# Substitutions in a minibinder against a Euzebyales monooxygenase

The target was an antibiotic biosynthesis monooxygenase from Euzebyales, possibly a single domain of the protein. Its binding site comprised a helical stretch, the loop that follows it and a few strand residues.

Target sequence: MAFGRIVFYPGGTEAQYQAVIDEIGPAFSDVPERIFHTAGASDGGWLMVIIWTSKEAFQRWAQEHIVPAHQRAGERGWQSQPETTDFETLHVLT

Starting minibinder, 87 residues: SEEDIEELLDELFDLLDEILDKDEDLSDGDRDVFDYIFDYVFNYYVYFYAHVPSKDGGNDGAAAVFTEEDIEFLKDMEEILKELLDQ

Predicted complex (target, then binder):
Amino acid sequence: MAFGRIVFYPGGTEAQYQAVIDEIGPAFSDVPERIFHTAGASDGGWLMVIIWTSKEAFQRWAQEHIVPAHQRAGERGWQSQPETTDFETLHVLT
Amino acid sequence: SEEDIEELLDELFDLLDEILDKDEDLSDGDRDVFDYIFDYVFNYYVYFYAHVPSKDGGNDGAAAVFTEEDIEFLKDMEEILKELLDQ
Repeated sequence: MAFGRIVFYPGGTEAQYQAVIDEIGPAFSDVPERIFHTAGASDGGWLMVIIWTSKEAFQRWAQEHIVPAHQRAGERGWQSQPETTDFETLHVLT
Repeated sequence: SEEDIEELLDELFDLLDEILDKDEDLSDGDRDVFDYIFDYVFNYYVYFYAHVPSKDGGNDGAAAVFTEEDIEFLKDMEEILKELLDQ
């Protein structure tokens, strides 16, 4: 079973998303433990769905790359705490 | 103060990283506690750095987002993480 998370940033924007991705840089791509990543605007904010081989793998990558990226992005990044829903995946088709 | 919160966040991330790097299984209960603290701290620091008012000095209109209650809660999490490491 793989680790799934739905993330929604109320009031979040494409610009905020891009700012964080830009600060992550090349590490955003070619992550063997990432199974699926999709992101887009949703009514009232920014919605993402991620699937990783394990929650621990995501936590390690997030600690190494997302935390410093958000520090560098500062006020360009997310302005609100996200709403999250975790799930275990049985079936992933891409 | 915001300076105190920033220092606590740095210490918390150091502890979280150390627990993640430990090749040691946590019990299911301890893992649930670790995951809760990780997510809380991970989401809190994002909010903190987006709204750092440390130079704000007396701005009445700014929300007092960072309270003494926040500091105490973060300190409690730090103690819990230290106990997890001691296993």

The binder's first two helices lay against the target's helical stretch, from K55 to Q71, and helix 2 also reached the target loop around W78 to P82. All structures and effects described here were computed, with none measured in an experiment. Each design was made from the running best, initially the starting sequence, and compared with it.

## Design 1: Y44->K

The helix 2 substitution Y44->K was expected to leave affinity about the same. Tyrosine and lysine alike only grazed target Q81, suggesting that the aromatic ring contributed little to the interface. The running best was unchanged.

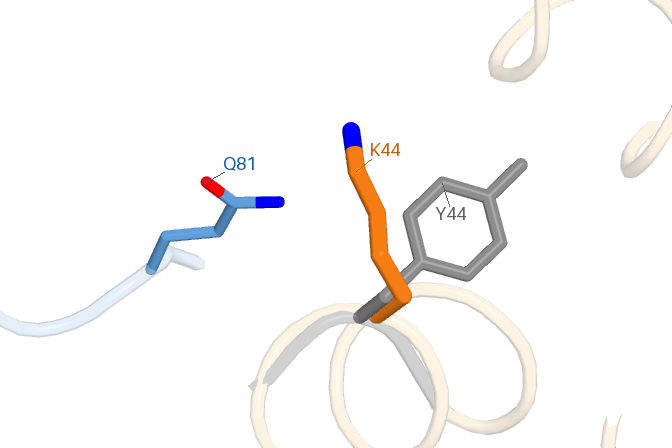
Y44->K beside target Q81, with the old side chain in gray, the new one in orange and the target's residues in blue. Each close-up shows one of several predicted models, with close polar atoms joined by dashes; some don't hold up in repeat predictions, and the text doesn't count them.

## Design 2: N43->A

No appreciable change in affinity was predicted for N43->A, also in helix 2. Asparagine had rested against target P82, whereas alanine met the neighboring Q81. One small loop contact seemed to replace another, and the substitution was not kept.

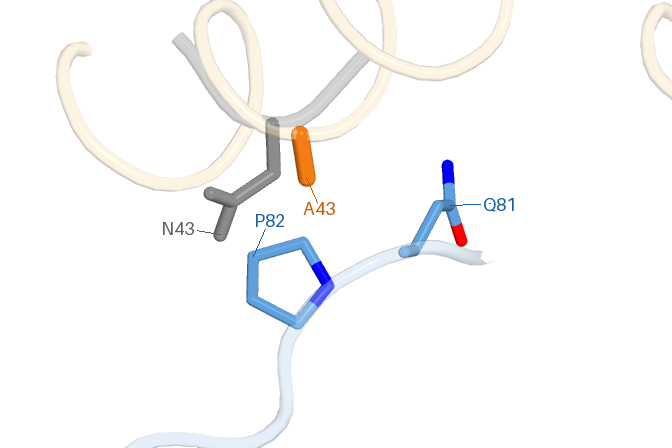
N43->A with target Q81 and P82.

## Design 3: L20->Y

In helix 1, L20->Y was expected to reduce affinity. Leucine lay against target Q59 and R60, with a backbone hydrogen bond to R60. Tyrosine preserved all of this, reached target E56 and added a hydrogen bond to Q59. The contacts did not explain the decline, a reminder that a busier interface need not be a better one. Leucine stayed.

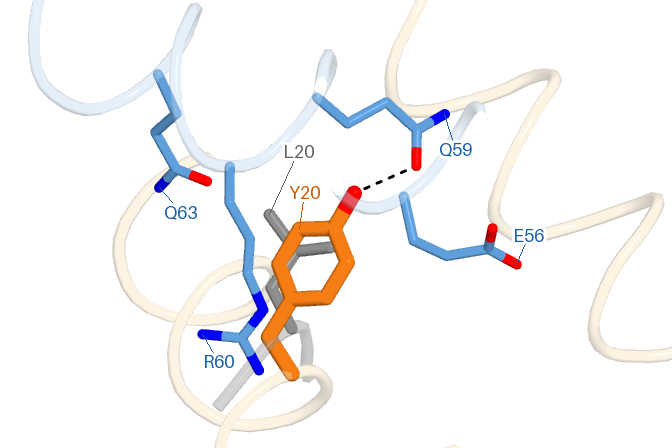
L20->Y among target E56, Q59, R60 and Q63.

## Design 4: V46->I and A50->G

Together, V46->I and A50->G in helix 2 left predicted affinity essentially level. Isoleucine, one carbon larger than valine, sat against the same target rings, H70 and W78. Glycine exchanged alanine's packing against target Q79 for a backbone hydrogen bond. The substitutions could have been individually neutral or could have cancelled out, and the pair was set aside.

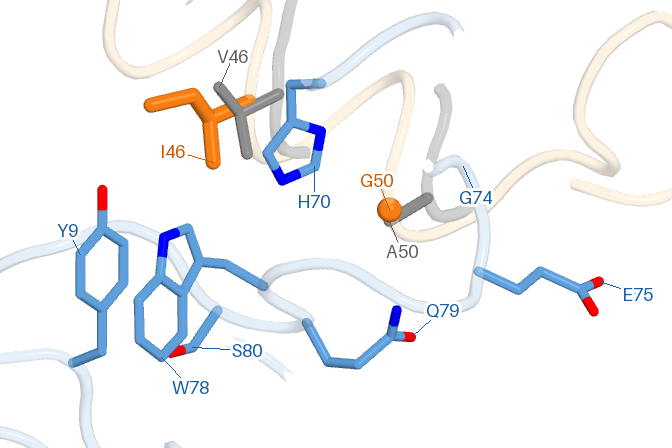
V46->I and A50->G near target H70, W78 and Q79.

## Design 5: Y44->K and V46->I

Combining Y44->K with V46->I was expected to enhance affinity. Lysine again only brushed target Q81, while isoleucine packed against target H70 and W78. Between them, binder Y45 gave up a hydrogen bond to the backbone of target V67 and gained packing and a hydrogen bond with target Q71.

Since Y44->K alone had been neutral, isoleucine appeared to make the difference, perhaps by filling the space beside the two rings more fully. Whether it needed the lysine was untested. Both substitutions entered the running best.

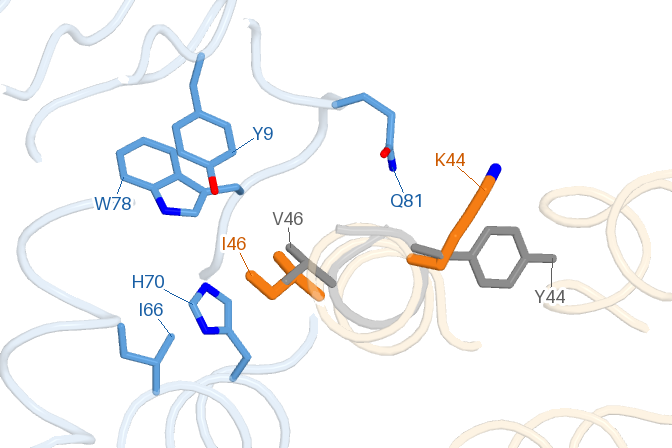
Y44->K and V46->I with target Y9, I66, H70, W78 and Q81.

## Design 6: D23->W

A large reduction in affinity was predicted for D23->W in helix 1. Aspartate had made no lasting contact with the target, but tryptophan leaned on target E56. Nearby, target K55 switched its salt bridge from binder D35 to binder D39. The bulky ring may have shifted how the binder sat, and it was rejected.

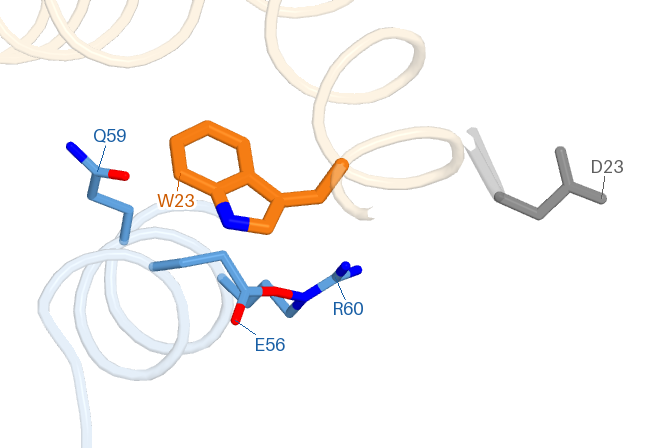
D23->W near target E56, Q59 and R60, with the old binder superimposed on the new pose.

## Design 7: Y49->V

Y49->V, farther along helix 2, was expected to enhance affinity. Tyrosine had packed against target Q71 and hydrogen-bonded to it. Valine could not form that bond, but touched target H70 as well as Q71. A compact nonpolar group seemed to fit this spot well enough to outweigh the losses, which included binder Y45's hydrogen bond to Q71. This became the running best, carrying K44, I46 and V49.

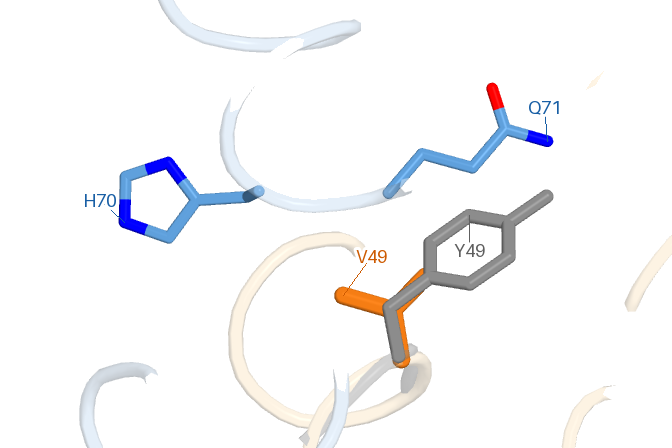
Y49->V beside target H70 and Q71.

## Design 8: A50->G

On its own, A50->G was expected to reduce affinity. Alanine had lightly touched the target loop at G74, E75, W78 and Q79, while glycine made a backbone hydrogen bond to Q79. Glycine's flexibility tends to destabilize helices, which may have cost more than the bond returned. Such a penalty could also have hidden a benefit from isoleucine in design 4. Alanine was retained.

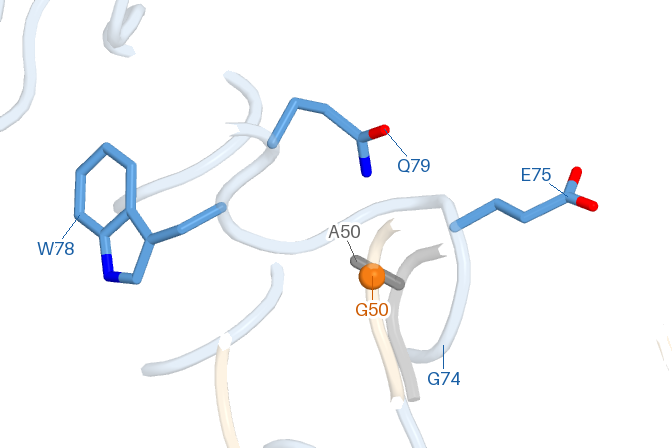
A50->G with target G74, E75, W78 and Q79.

## Design 9: D23->W and A50->G

Predicted affinity fell sharply when D23->W was paired with A50->G. Tryptophan again met target E56, and glycine only skimmed target H70, Q71, G74 and E75. Binder L20, N43 and Y45 lost their packing against target Q59, P82 and V67, respectively, while other contacts appeared. Such scattered changes suggested that the whole binder had settled less favorably. Neither substitution was kept.

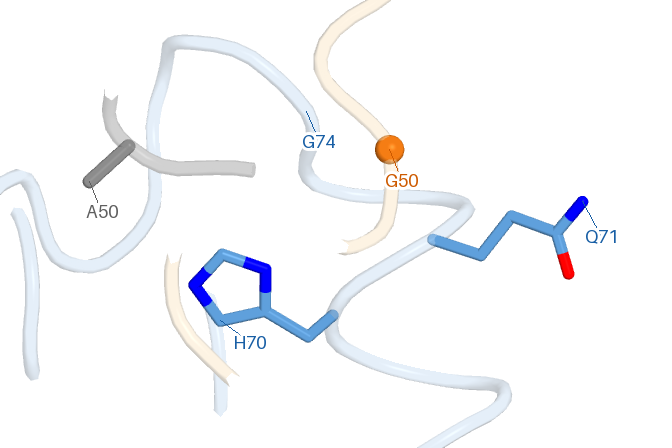
A50->G near target H70, Q71 and G74, with the old binder superimposed on the new pose.

## Design 10: R31->Y and F42->T

The helix 2 pair R31->Y and F42->T was expected to reduce affinity greatly. Tyrosine still touched target E56, but lacked arginine's salt bridge to it and its hydrogen bond to target Q59. Phenylalanine had covered a hydrophobic patch of target A62, I66 and V67, whereas the small, polar threonine scarcely reached V67. Either loss could have dominated, and the pair was discarded.

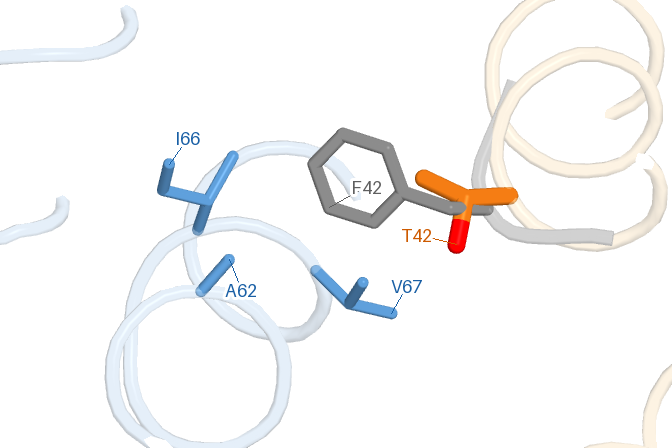
F42->T facing target A62, I66 and V67.

## Design 11: Y45->F and A50->Q

Lower affinity was predicted for Y45->F with A50->Q. Phenylalanine kept tyrosine's packing against target V67 and Q71, and glutamine, like alanine, made only glancing contact with the target loop. Elsewhere, binder Y47 lost its packing against target Q79 and S80, as did binder V49 against target H70. The missing hydroxyl or the longer side chain may have unsettled this end of helix 2. The running best stood.

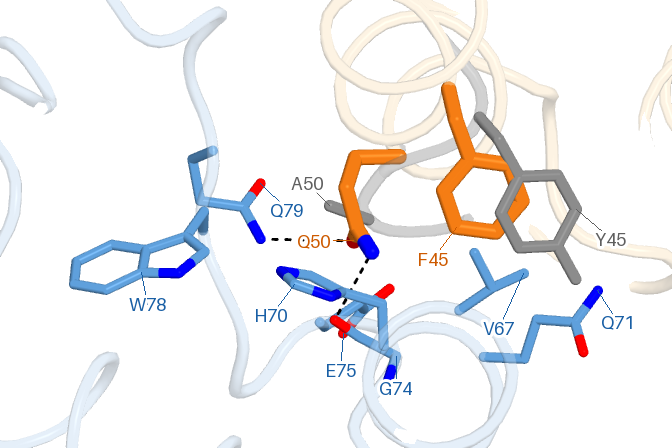
Y45->F and A50->Q with target V67, H70, Q71 and the loop around W78.

## Design 12: R31->K and F38->H

R31->K and F38->H, both in helix 2, were expected to reduce affinity substantially. Lysine preserved the positive charge but held neither of arginine's target partners, E56 and Q59, perhaps because it is shorter and offers fewer hydrogen-bonding options. Histidine stayed against target Q59 but replaced phenylalanine's packing against target Q63 with a hydrogen bond. Their effects could not be separated, and both were dropped.

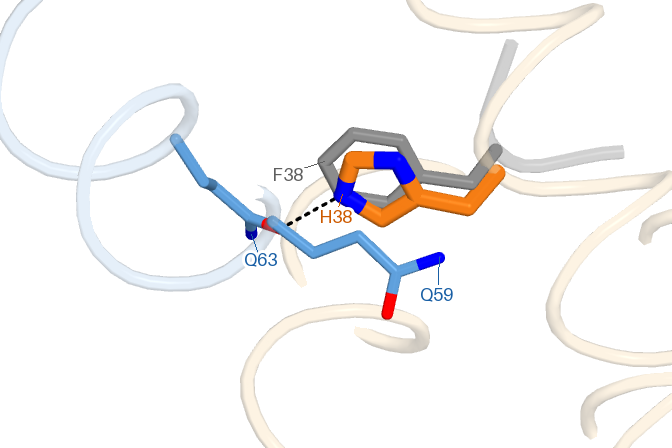
F38->H beside target Q59 and Q63.

## Design 13: F13->K

The helix 1 substitution F13->K lowered predicted affinity. Phenylalanine had lain across target Q63 and V67, with a backbone hydrogen bond to Q63. Lysine retained only the V67 contact, although binder D17 gained a hydrogen bond to Q63. A flexible, charged chain probably covered this partly nonpolar surface less well than a ring, and phenylalanine remained.

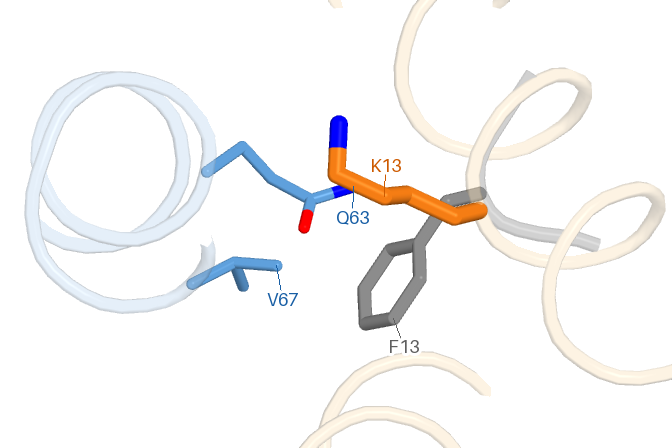
F13->K with target Q63 and V67.

## Design 14: Y45->E and Y47->F

A reduction in affinity was expected from Y45->E with Y47->F. Glutamate hydrogen-bonded to target Q71 but no longer covered the nonpolar V67. Binder Y47 had spanned target Q79, S80 and Q81, whereas phenylalanine met only Q81. Binder I46 and H51 also lost their hold on target W78 and Q79, respectively. The pair seemed to loosen the grip on the loop and was not adopted.

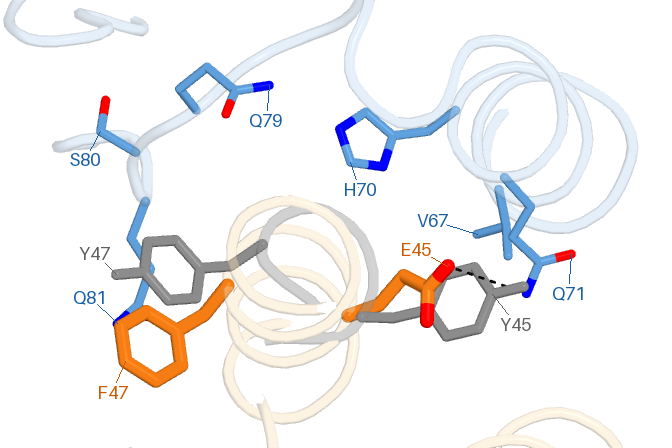
Y45->E and Y47->F among target V67, H70, Q71, Q79, S80 and Q81.

## Design 15: L9->F and G61->A

L9->F in helix 1 and G61->A in helix 3 were together expected to enhance affinity. Neither position had a persistent target contact before or after, so the contacts offered no explanation. Phenylalanine might have improved packing within the binder, and alanine might have steadied its helix, but neither was tried alone. Both joined the running best.

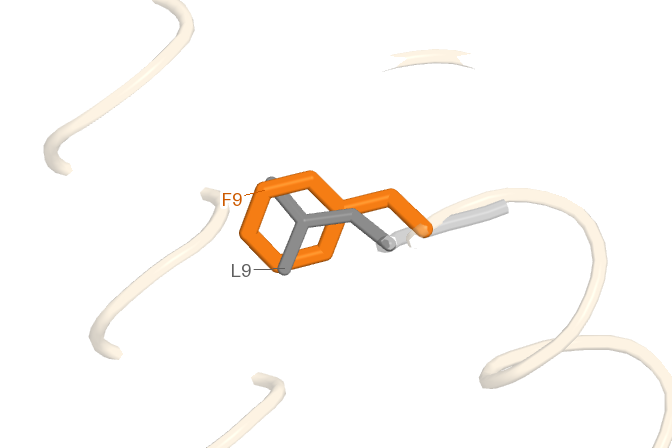
L9->F, with no target residue close enough to be drawn.

## Design 16: D23->W and A50->G

Applied to the updated running best, D23->W with A50->G was expected to reduce affinity. Here aspartate had formed a salt bridge with target R60, despite lying near the like-charged target E56. Tryptophan traded that bridge for packing against E56. Glycine replaced alanine's light loop contacts with a backbone hydrogen bond to target Q79. Each substitution had been unfavorable alone, so both may have contributed, and neither was kept.

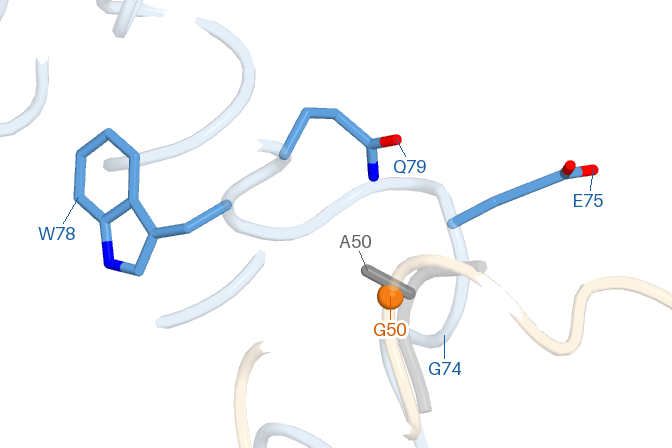
A50->G beside target G74, E75, W78 and Q79.

## The final design

Design 15 was the best overall, carrying L9->F, Y44->K, V46->I, Y49->V and G61->A. It was expected to have much higher affinity than the starting binder, and its interface was predicted with confidence.

Final sequence: SEEDIEELFDELFDLLDEILDKDEDLSDGDRDVFDYIFDYVFNKYIYFVAHVPSKDGGNDAAAAVFTEEDIEFLKDMEEILKELLDQ

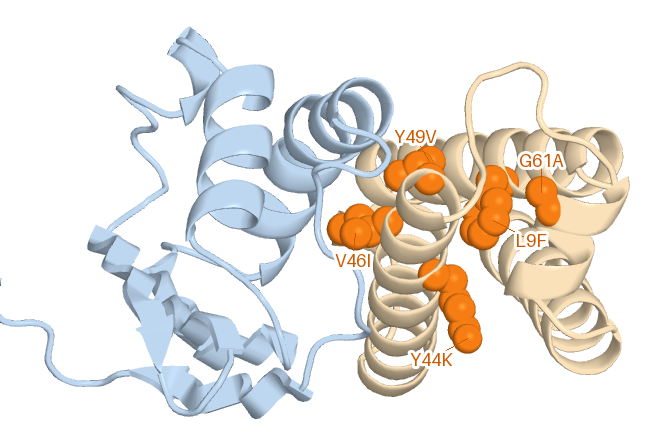
The final complex, with the target in pale blue, the binder in pale orange and the side chains that differ from the start as orange spheres.

## What this target wants from a binder

Along the target's helical stretch, the predictions favored aromatic and other nonpolar side chains. Binder F42 covered target A62, I66 and V67, with binder F13 and Y45 also meeting V67, while binder L20 and F38 lay against target Q59. Branched aliphatic residues suited the area around target H70, with isoleucine at binder position 46, which also reached target W78, and valine at position 49.

Polar contacts surrounded this center. Binder N43, Y47 and H51 held the target loop from Q79 to P82. Aspartates answered the target's positive charges: binder D21 and D23 paired with R60, binder D35 with K55, and binder D39 with R5. Arginine at binder position 31 also seemed worth keeping, although it was only replaced alongside other substitutions. Away from the interface, binder F9 and A61 were favored as a pair.

The predictions argued against lysine at binder position 13, tyrosine at 20, glycine at 50 and especially tryptophan at 23. With less certainty, because the substitutions came in pairs, they also disfavored smaller polar residues in place of the rings at 38, 42 and 45, and removal of the tyrosine hydroxyls at 45 and 47.